Fitting an antibody to a DUF2577 domain-containing protein

The site on this DUF2577 domain-containing protein mixes hydrophobic side chains with charged groups and exposed backbone, spread over strands and loops. An antibody must cover the nonpolar surface while finding partners for the polar atoms it cuts off from water. All structures and binding effects described here come from computation, and only experiments could confirm them.

Target sequence: MAGEQLIKMLTERGGSDSEYSDVIYGRVISISPLKVQISNSMIIDDNFIVLGKHIGSFSMSGSLTTTEEKKGKDGEKPKTEKTTKPATFTFDNSLKVGDRVTMIRADGGQQFYLFEREGG

Starting antibody variable domains: VH: EVQLVQSGAEVKKPGESLKISCKGSGYTVTNDLIGWVRQMPGKGLEWMGMIHQGFSPKRYSPSFQGQVTISADKSITTAYLQWSSLKASDTAMYYCARRNLLQGGDYFDPWGQGTLVTVSS VL: DIVMTQTPLSSPVTLGQPASISCRSSQSLLDGNERNPPSWLQQRPGQPPRLLIYKNNNQASGVPDRFSGSGAGTDFTLKISRVEAEDVGVYYCMQDRTSPYTFGGGTKVEIK

Computed backbone of the complex, before any changes:
Amino acid sequence: MAGEQLIKMLTERGGSDSEYSDVIYGRVISISPLKVQISNSMIIDDNFIVLGKHIGSFSMSGSLTTTEEKKGKDGEKPKTEKTTKPATFTFDNSLKVGDRVTMIRADGGQQFYLFEREGG
Amino acid sequence: EVQLVQSGAEVKKPGESLKISCKGSGYTVTNDLIGWVRQMPGKGLEWMGMIHQGFSPKRYSPSFQGQVTISADKSITTAYLQWSSLKASDTAMYYCARRNLLQGGDYFDPWGQGTLVTVSS
Amino acid sequence: DIVMTQTPLSSPVTLGQPASISCRSSQSLLDGNERNPPSWLQQRPGQPPRLLIYKNNNQASGVPDRFSGSGAGTDFTLKISRVEAEDVGVYYCMQDRTSPYTFGGGTKVEIK
Repeated sequence: MAGEQLIKMLTERGGSDSEYSDVIYGRVISISPLKVQISNSMIIDDNFIVLGKHIGSFSMSGSLTTTEEKKGKDGEKPKTEKTTKPATFTFDNSLKVGDRVTMIRADGGQQFYLFEREGG
Repeated sequence: EVQLVQSGAEVKKPGESLKISCKGSGYTVTNDLIGWVRQMPGKGLEWMGMIHQGFSPKRYSPSFQGQVTISADKSITTAYLQWSSLKASDTAMYYCARRNLLQGGDYFDPWGQGTLVTVSS
Repeated sequence: DIVMTQTPLSSPVTLGQPASISCRSSQSLLDGNERNPPSWLQQRPGQPPRLLIYKNNNQASGVPDRFSGSGAGTDFTLKISRVEAEDVGVYYCMQDRTSPYTFGGGTKVEIK
């Protein structure tokens, strides 16, 4: 794809107001069904909400480094020993009534991507 | 006392446009969804899509995306279903139904009386 | 899409006898937090759909006590304890857990 064509493709993303996205804040007012209040007047339900992959139960892989100080023998300084092992961490970031949430209003205002909660 | 009253029956030819309406009464639009349902002659019910009357986001069933336009005018408590070019296969009864997000309950009630659309040469 | 399968397709019933309509979903209508069971609709001849039952066994306003719903997971049932002449029509289950919403194929209840 020529550089001019690539630039055209990228700039064609600008358009009508329906093609823009906004960061929107809300409050969970129901879980079953999921309902979120945006501002003082607007409520949306799960029909309009896509949950991010870090909402609810999820796992992350990592490593755990532990440091242990061992006593030295007579006349020796204490020594530090590090151990690093693989670990899987499981998180429960499930929504609760009353949670404040952060969303992206997308798809010309037709969908709300909920990606962050402030725990209550 | 909450009621949905739909526009009258329509007889159209293929290629013509059409906009039918669903007017609500007995409530002030706040957080009200209006859904549209098609029932082809002798067949069951098909969900077409819905609109949030208060703030205008909408969601279409995939088989109806691009085939119809759902819209609303909250100042007159009215939702619309619109075709730019009717086909004979659009001959059906069309219903609207309301769901209020504030009152609890996760169901559609009431339903409109239906609008019969007949498309024939 | 969640497919809703109703049985039977037709249910001829003697007046005063019970009727039972089954609805099965292609996937569980439970989520991780709560159930979202289907609604049940009645369509009398020549009339629009009417809500009968929501959230398994809650009767809509004006619905007689002879209508009851039950079920869990993928299997749901509408029961009419004593069928009356006014109960003739087509009954639909409707799931609204996941868009697009889907209906069962309908069960025609008629008097023998």

Residues are numbered sequentially along each chain, rather than by an antibody convention. In the starting model, heavy-chain L33, M50 and P57 gather around target F48, while heavy-chain N31 and H52 hydrogen-bond to the backbone of target I43. Heavy-chain R99 and D106 form salt bridges with target D45 and K35, respectively. Each mutant is compared with the baseline, the best design up to that point.

Heavy-chain D106I is predicted to weaken binding. The aspartate, in CDR-H3, rests against target P33 and pairs with target K35. Isoleucine cannot balance the lysine's charge, which is the likely cost, although the mutant's position on the target is uncertain.

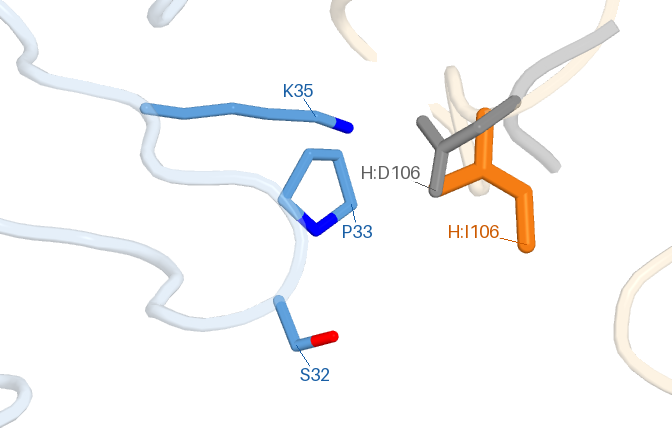
Heavy-chain D106I, with the old side chain in gray, the new one in orange, and target S32, P33 and K35 in blue. Here and below, any dashes link polar atoms that lie close in one sampled model; a bond that most other predictions lack is treated as absent in the text.

Heavy-chain L33W comes out far behind in the prediction. This CDR-H1 leucine lies against target F48, and with tryptophan no reliable arrangement emerges. Both side chains are hydrophobic, so the larger ring system probably lacks room.

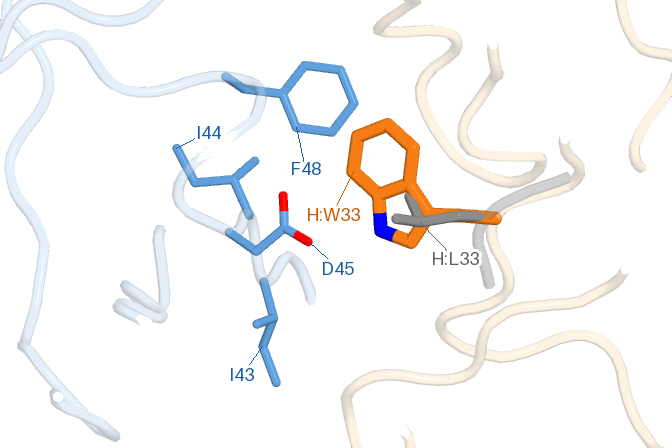
Heavy-chain L33W, overlaid on the baseline complex near target I43, I44, D45 and F48.

Heavy-chain P57Y + light-chain Y101T is predicted to weaken binding greatly. The CDR-H2 proline contacts target M42, F48 and Q110, and the CDR-L3 tyrosine hydrogen-bonds to target N47. The mutant cannot be placed with confidence. Crowding by the new tyrosine or removal of the old one could be responsible.

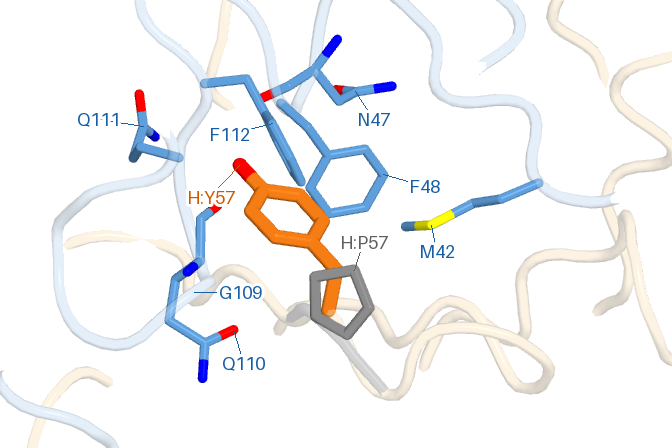
Heavy-chain P57Y, overlaid on the baseline complex among target residues including M42, F48, Q110 and F112.

With heavy-chain M50E + L101V, the antibody comes out far behind in the prediction. Heavy-chain M50 touches target N47 and F48, while heavy-chain L101 lies along target I43, I44 and D45 and hydrogen-bonds through its backbone to target K35. The new contacts are unresolved. Glutamate may bury a charge beside an aromatic ring, and the shorter, beta-branched valine may cover the strand poorly.

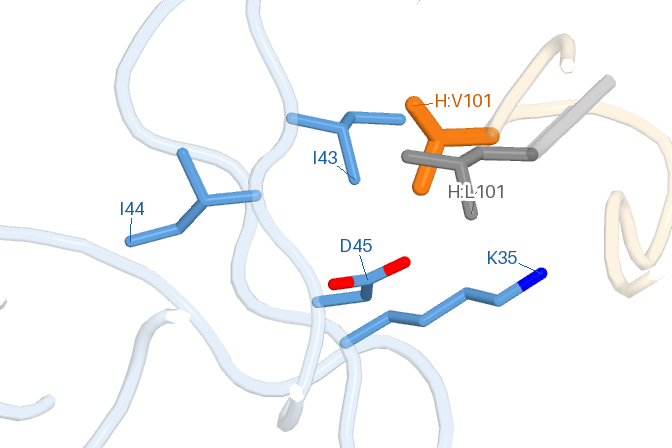
Heavy-chain L101V beside target K35, I43, I44 and D45.

Heavy-chain L102T + light-chain P37Y is predicted to strengthen binding and becomes the baseline. The leucine leaned on target I43, whereas threonine only grazes target K35 and I43. Neither residue at light-chain position 37 keeps steady contact with the target.

Elsewhere, heavy-chain R59 gains a hydrogen bond to the backbone of target N47, and light-chain D31 meets target S32. Heavy-chain R99 loses its salt bridge, and heavy-chain P57 and L101 lose contact with target M42 and I44, respectively. The loops may be settling differently, but these exchanges do not clearly explain the gain, and neither mutation can be credited alone.

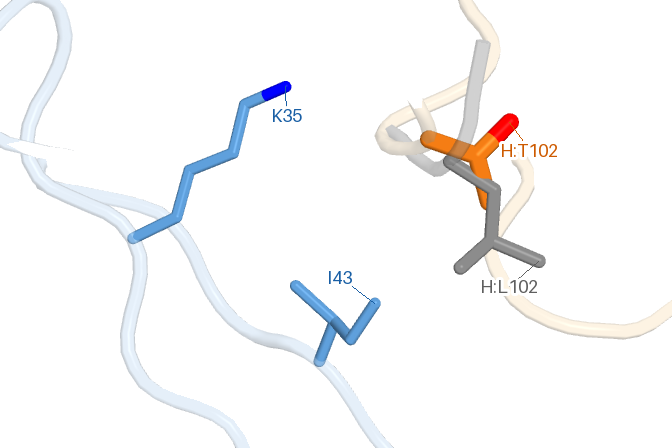
Heavy-chain L102T beside target K35 and I43.

Heavy-chain S56R + light-chain Y101L comes out behind in the prediction. The serine only brushes target Q110, and arginine finds no lasting partner. Leucine cannot reproduce the tyrosine's hydrogen bond to target N47. Heavy-chain M50 gains contact with target F48 and heavy-chain R99 recovers its salt bridge, so the contacts leave the cause unclear.

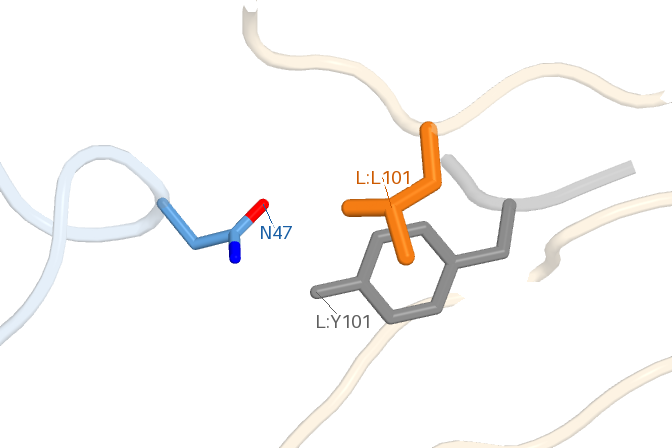
Light-chain Y101L beside target N47.

For heavy-chain N31M + K58G, the prediction is much weaker binding, with no dependable structure for the complex. The asparagine hydrogen-bonds to the backbone of target S41 and I43, a role that methionine's side chain cannot fill. The lysine bonds to target Q110 through its own backbone. Glycine could keep that bond in principle, but may loosen the loop.

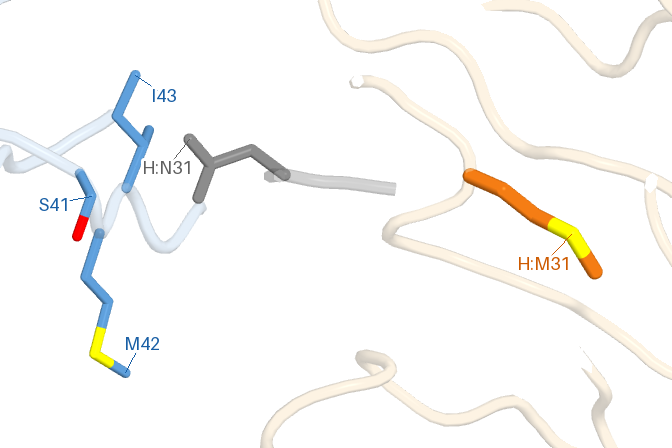
Heavy-chain N31M, overlaid on the baseline complex near target S41, M42 and I43.

Heavy-chain K58I + light-chain R97L comes out about level in the prediction and is not kept. Isoleucine preserves the backbone hydrogen bond to target Q110 and also rests against that residue, suggesting that the lysine's charge is dispensable. The light-chain mutation removes only a marginal contact with target D46. Heavy-chain F55 gains a backbone hydrogen bond to target R105, while heavy-chain R59 loses its bond to target N47.

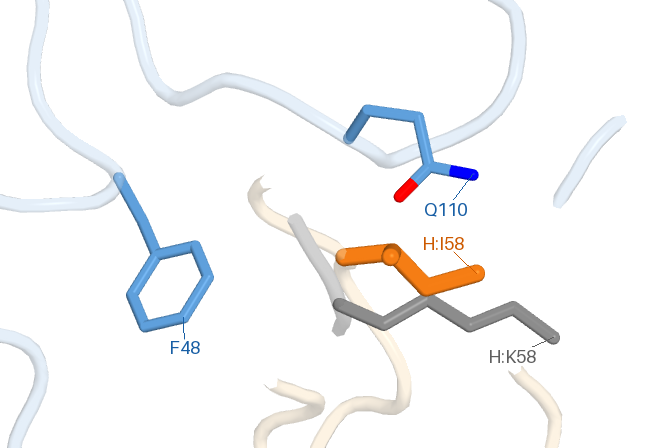
Heavy-chain K58I beside target F48 and Q110.

Heavy-chain D106A + light-chain D31L is predicted to weaken binding sharply. These aspartates supply the salt bridge to target K35 and a contact with target S32, respectively, and the mutant has no well-defined placement. The result agrees with the earlier loss of charge at heavy-chain position 106, though the light-chain mutation may contribute.

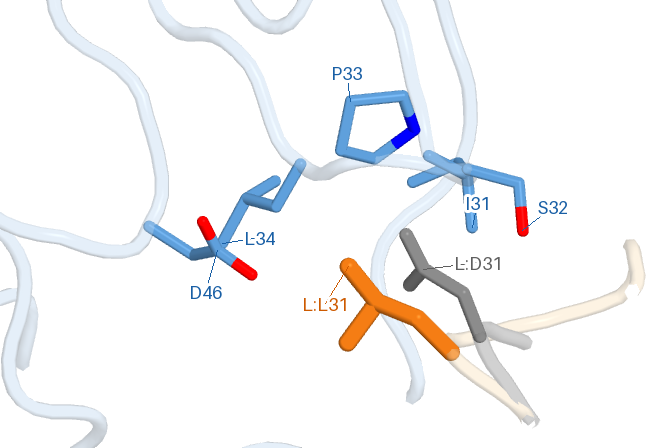
Light-chain D31L, overlaid on the baseline complex near target I31, S32, P33, L34 and D46.

Light-chain G32D leaves predicted binding essentially unchanged, and the baseline stands. Glycine scarcely reaches target S32, whereas aspartate hydrogen-bonds to it through the antibody backbone. Such a bond may merely replace one with water, bringing little net benefit.

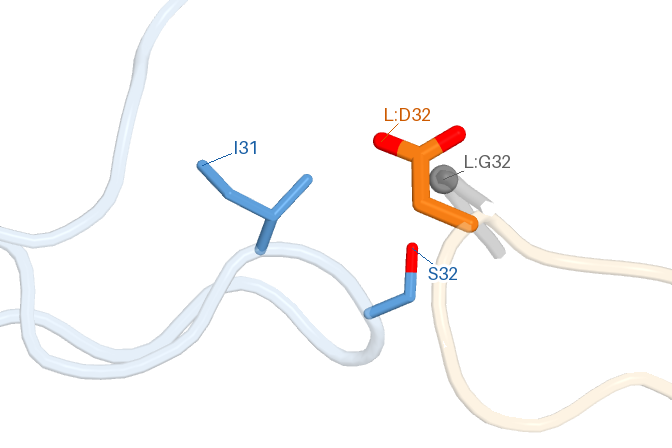
Light-chain G32D near target I31 and S32, with the baseline antibody overlaid on the mutant complex.

Heavy-chain P57L comes out ahead in the prediction and is carried forward. Leucine retains the proline's contacts with target F48 and Q110 and extends to target F112, although heavy-chain N31 loses contact with target M42. A flexible aliphatic side chain plausibly fills the space by the aromatic rings better. The tyrosine tried here earlier may have been too bulky, but it came with another mutation.

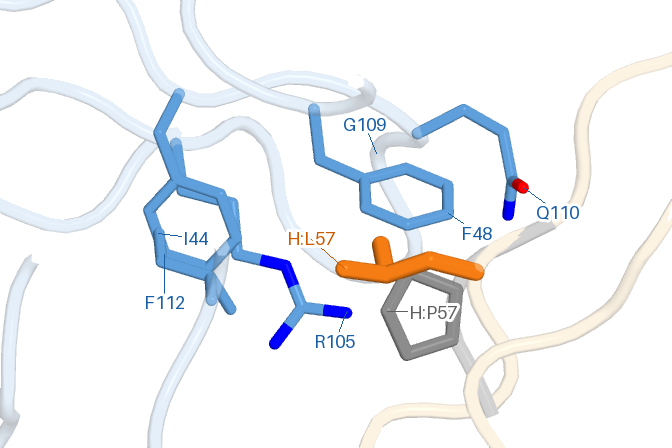
Heavy-chain P57L among target residues including F48, Q110 and F112.

Heavy-chain S56Q + R99G is predicted to weaken binding. In the current baseline, the serine's backbone hydrogen-bonds to target Q110, which glutamine only skims. The arginine has just a glancing contact with target D45, and glycine has no steady one. The lost hydrogen bond or a more flexible CDR-H3 could account for the result.

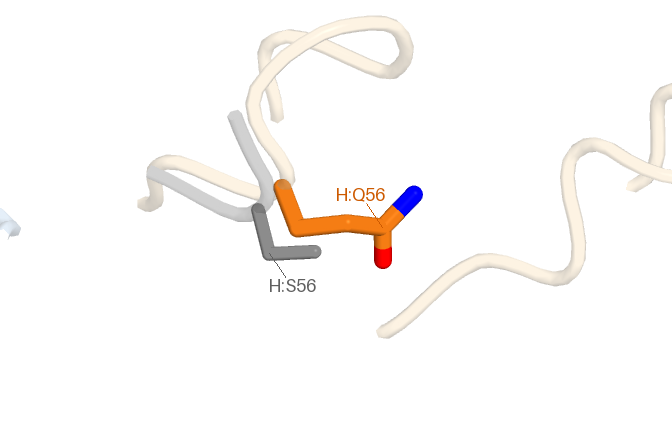
Heavy-chain S56Q, with no target residue near enough to be drawn.

Heavy-chain F55L + light-chain Y101N comes out ahead in the prediction, making it the new baseline. The phenylalanine by now contacts target I38, M42, I44, R105 and F112, with a backbone hydrogen bond to target R105. Leucine keeps only the contact with target M42, and asparagine gives up the tyrosine's hydrogen bond to target N47.

Heavy-chain N31 and L101 regain target M42 and I44, respectively. However, heavy-chain M50 and light-chain D31 lose contacts, light-chain R97 loses a salt bridge with target D46, and heavy-chain R99 approaches the like charge of target K35. The contacts do not readily explain the gain. Smaller side chains may let neighboring loops sit better, but neither mutation is tested alone.

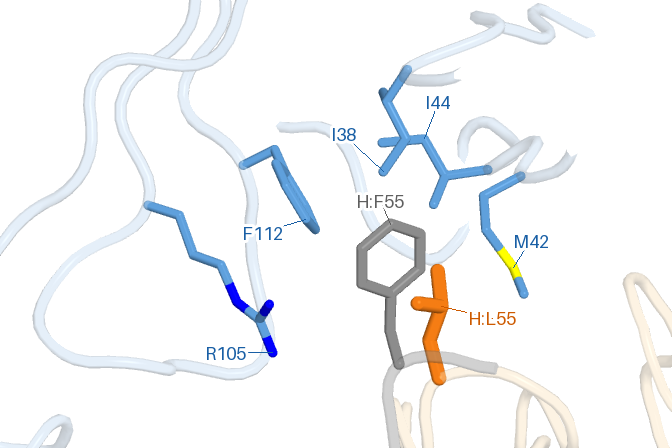
Heavy-chain F55L beside target I38, M42, I44, R105 and F112.

Heavy-chain N31Q + L101V falls far behind in the prediction. Both original residues lie against target I43, and where their replacements sit is uncertain. Glutamine keeps the amide but carries it farther out, which may misalign its hydrogen bonds to the target backbone, while valine has less reach than leucine. Even conservative mutations can be costly in combination.

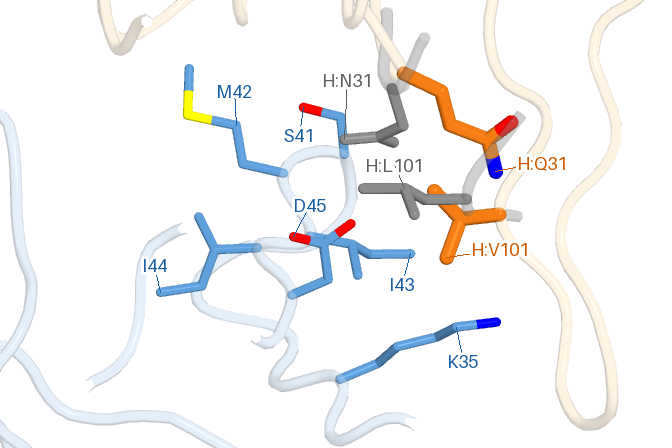
Heavy-chain N31Q + L101V beside target K35, S41, M42, I43, I44 and D45.

The best design carries heavy-chain F55L + P57L + L102T and light-chain P37Y + Y101N. It comes out far ahead of the starting antibody in the prediction, and its interface is modelled with moderate confidence.

Final sequences: VH: EVQLVQSGAEVKKPGESLKISCKGSGYTVTNDLIGWVRQMPGKGLEWMGMIHQGLSLKRYSPSFQGQVTISADKSITTAYLQWSSLKASDTAMYYCARRNLTQGGDYFDPWGQGTLVTVSS VL: DIVMTQTPLSSPVTLGQPASISCRSSQSLLDGNERNYPSWLQQRPGQPPRLLIYKNNNQASGVPDRFSGSGAGTDFTLKISRVEAEDVGVYYCMQDRTSPNTFGGGTKVEIK

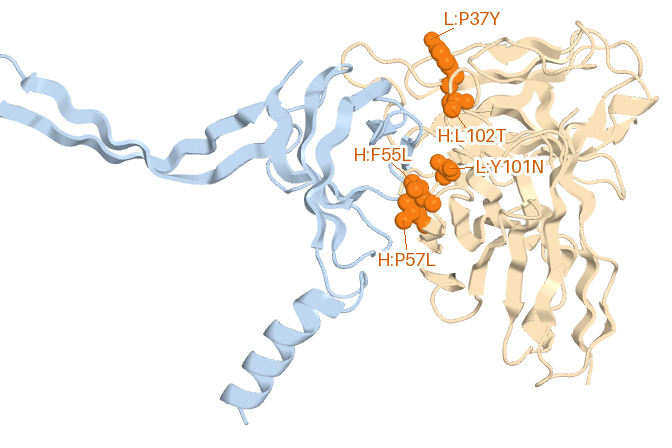
The final complex, with the target in pale blue, the antibody in pale orange, and side chains that differ from the start as orange spheres.

The predictions favor medium-sized aliphatic side chains over this target's hydrophobic surface: heavy-chain L33 against target F48, heavy-chain L57 reaching target F48 and F112, and heavy-chain L101 along target I43 to D45. They also favor an acid at heavy-chain position 106, opposite target K35, and a short amide at heavy-chain position 31, facing the target backbone. Single mutations support the choices at heavy-chain positions 33, 57 and 106, whereas those at 31 and 101 rest on paired mutations.

Around this core, heavy-chain H52 and R59 hydrogen-bond to the target backbone, and polar light-chain residues meet target S32, D46 and N47. Aromatic rings appear unnecessary at heavy-chain position 55 and light-chain position 101, at least when replaced together by leucine and asparagine. The predictions argue against tryptophan at heavy-chain position 33, against leaving target K35 without an acidic partner, and against changing the reach of heavy-chain N31 and L101 around target I43.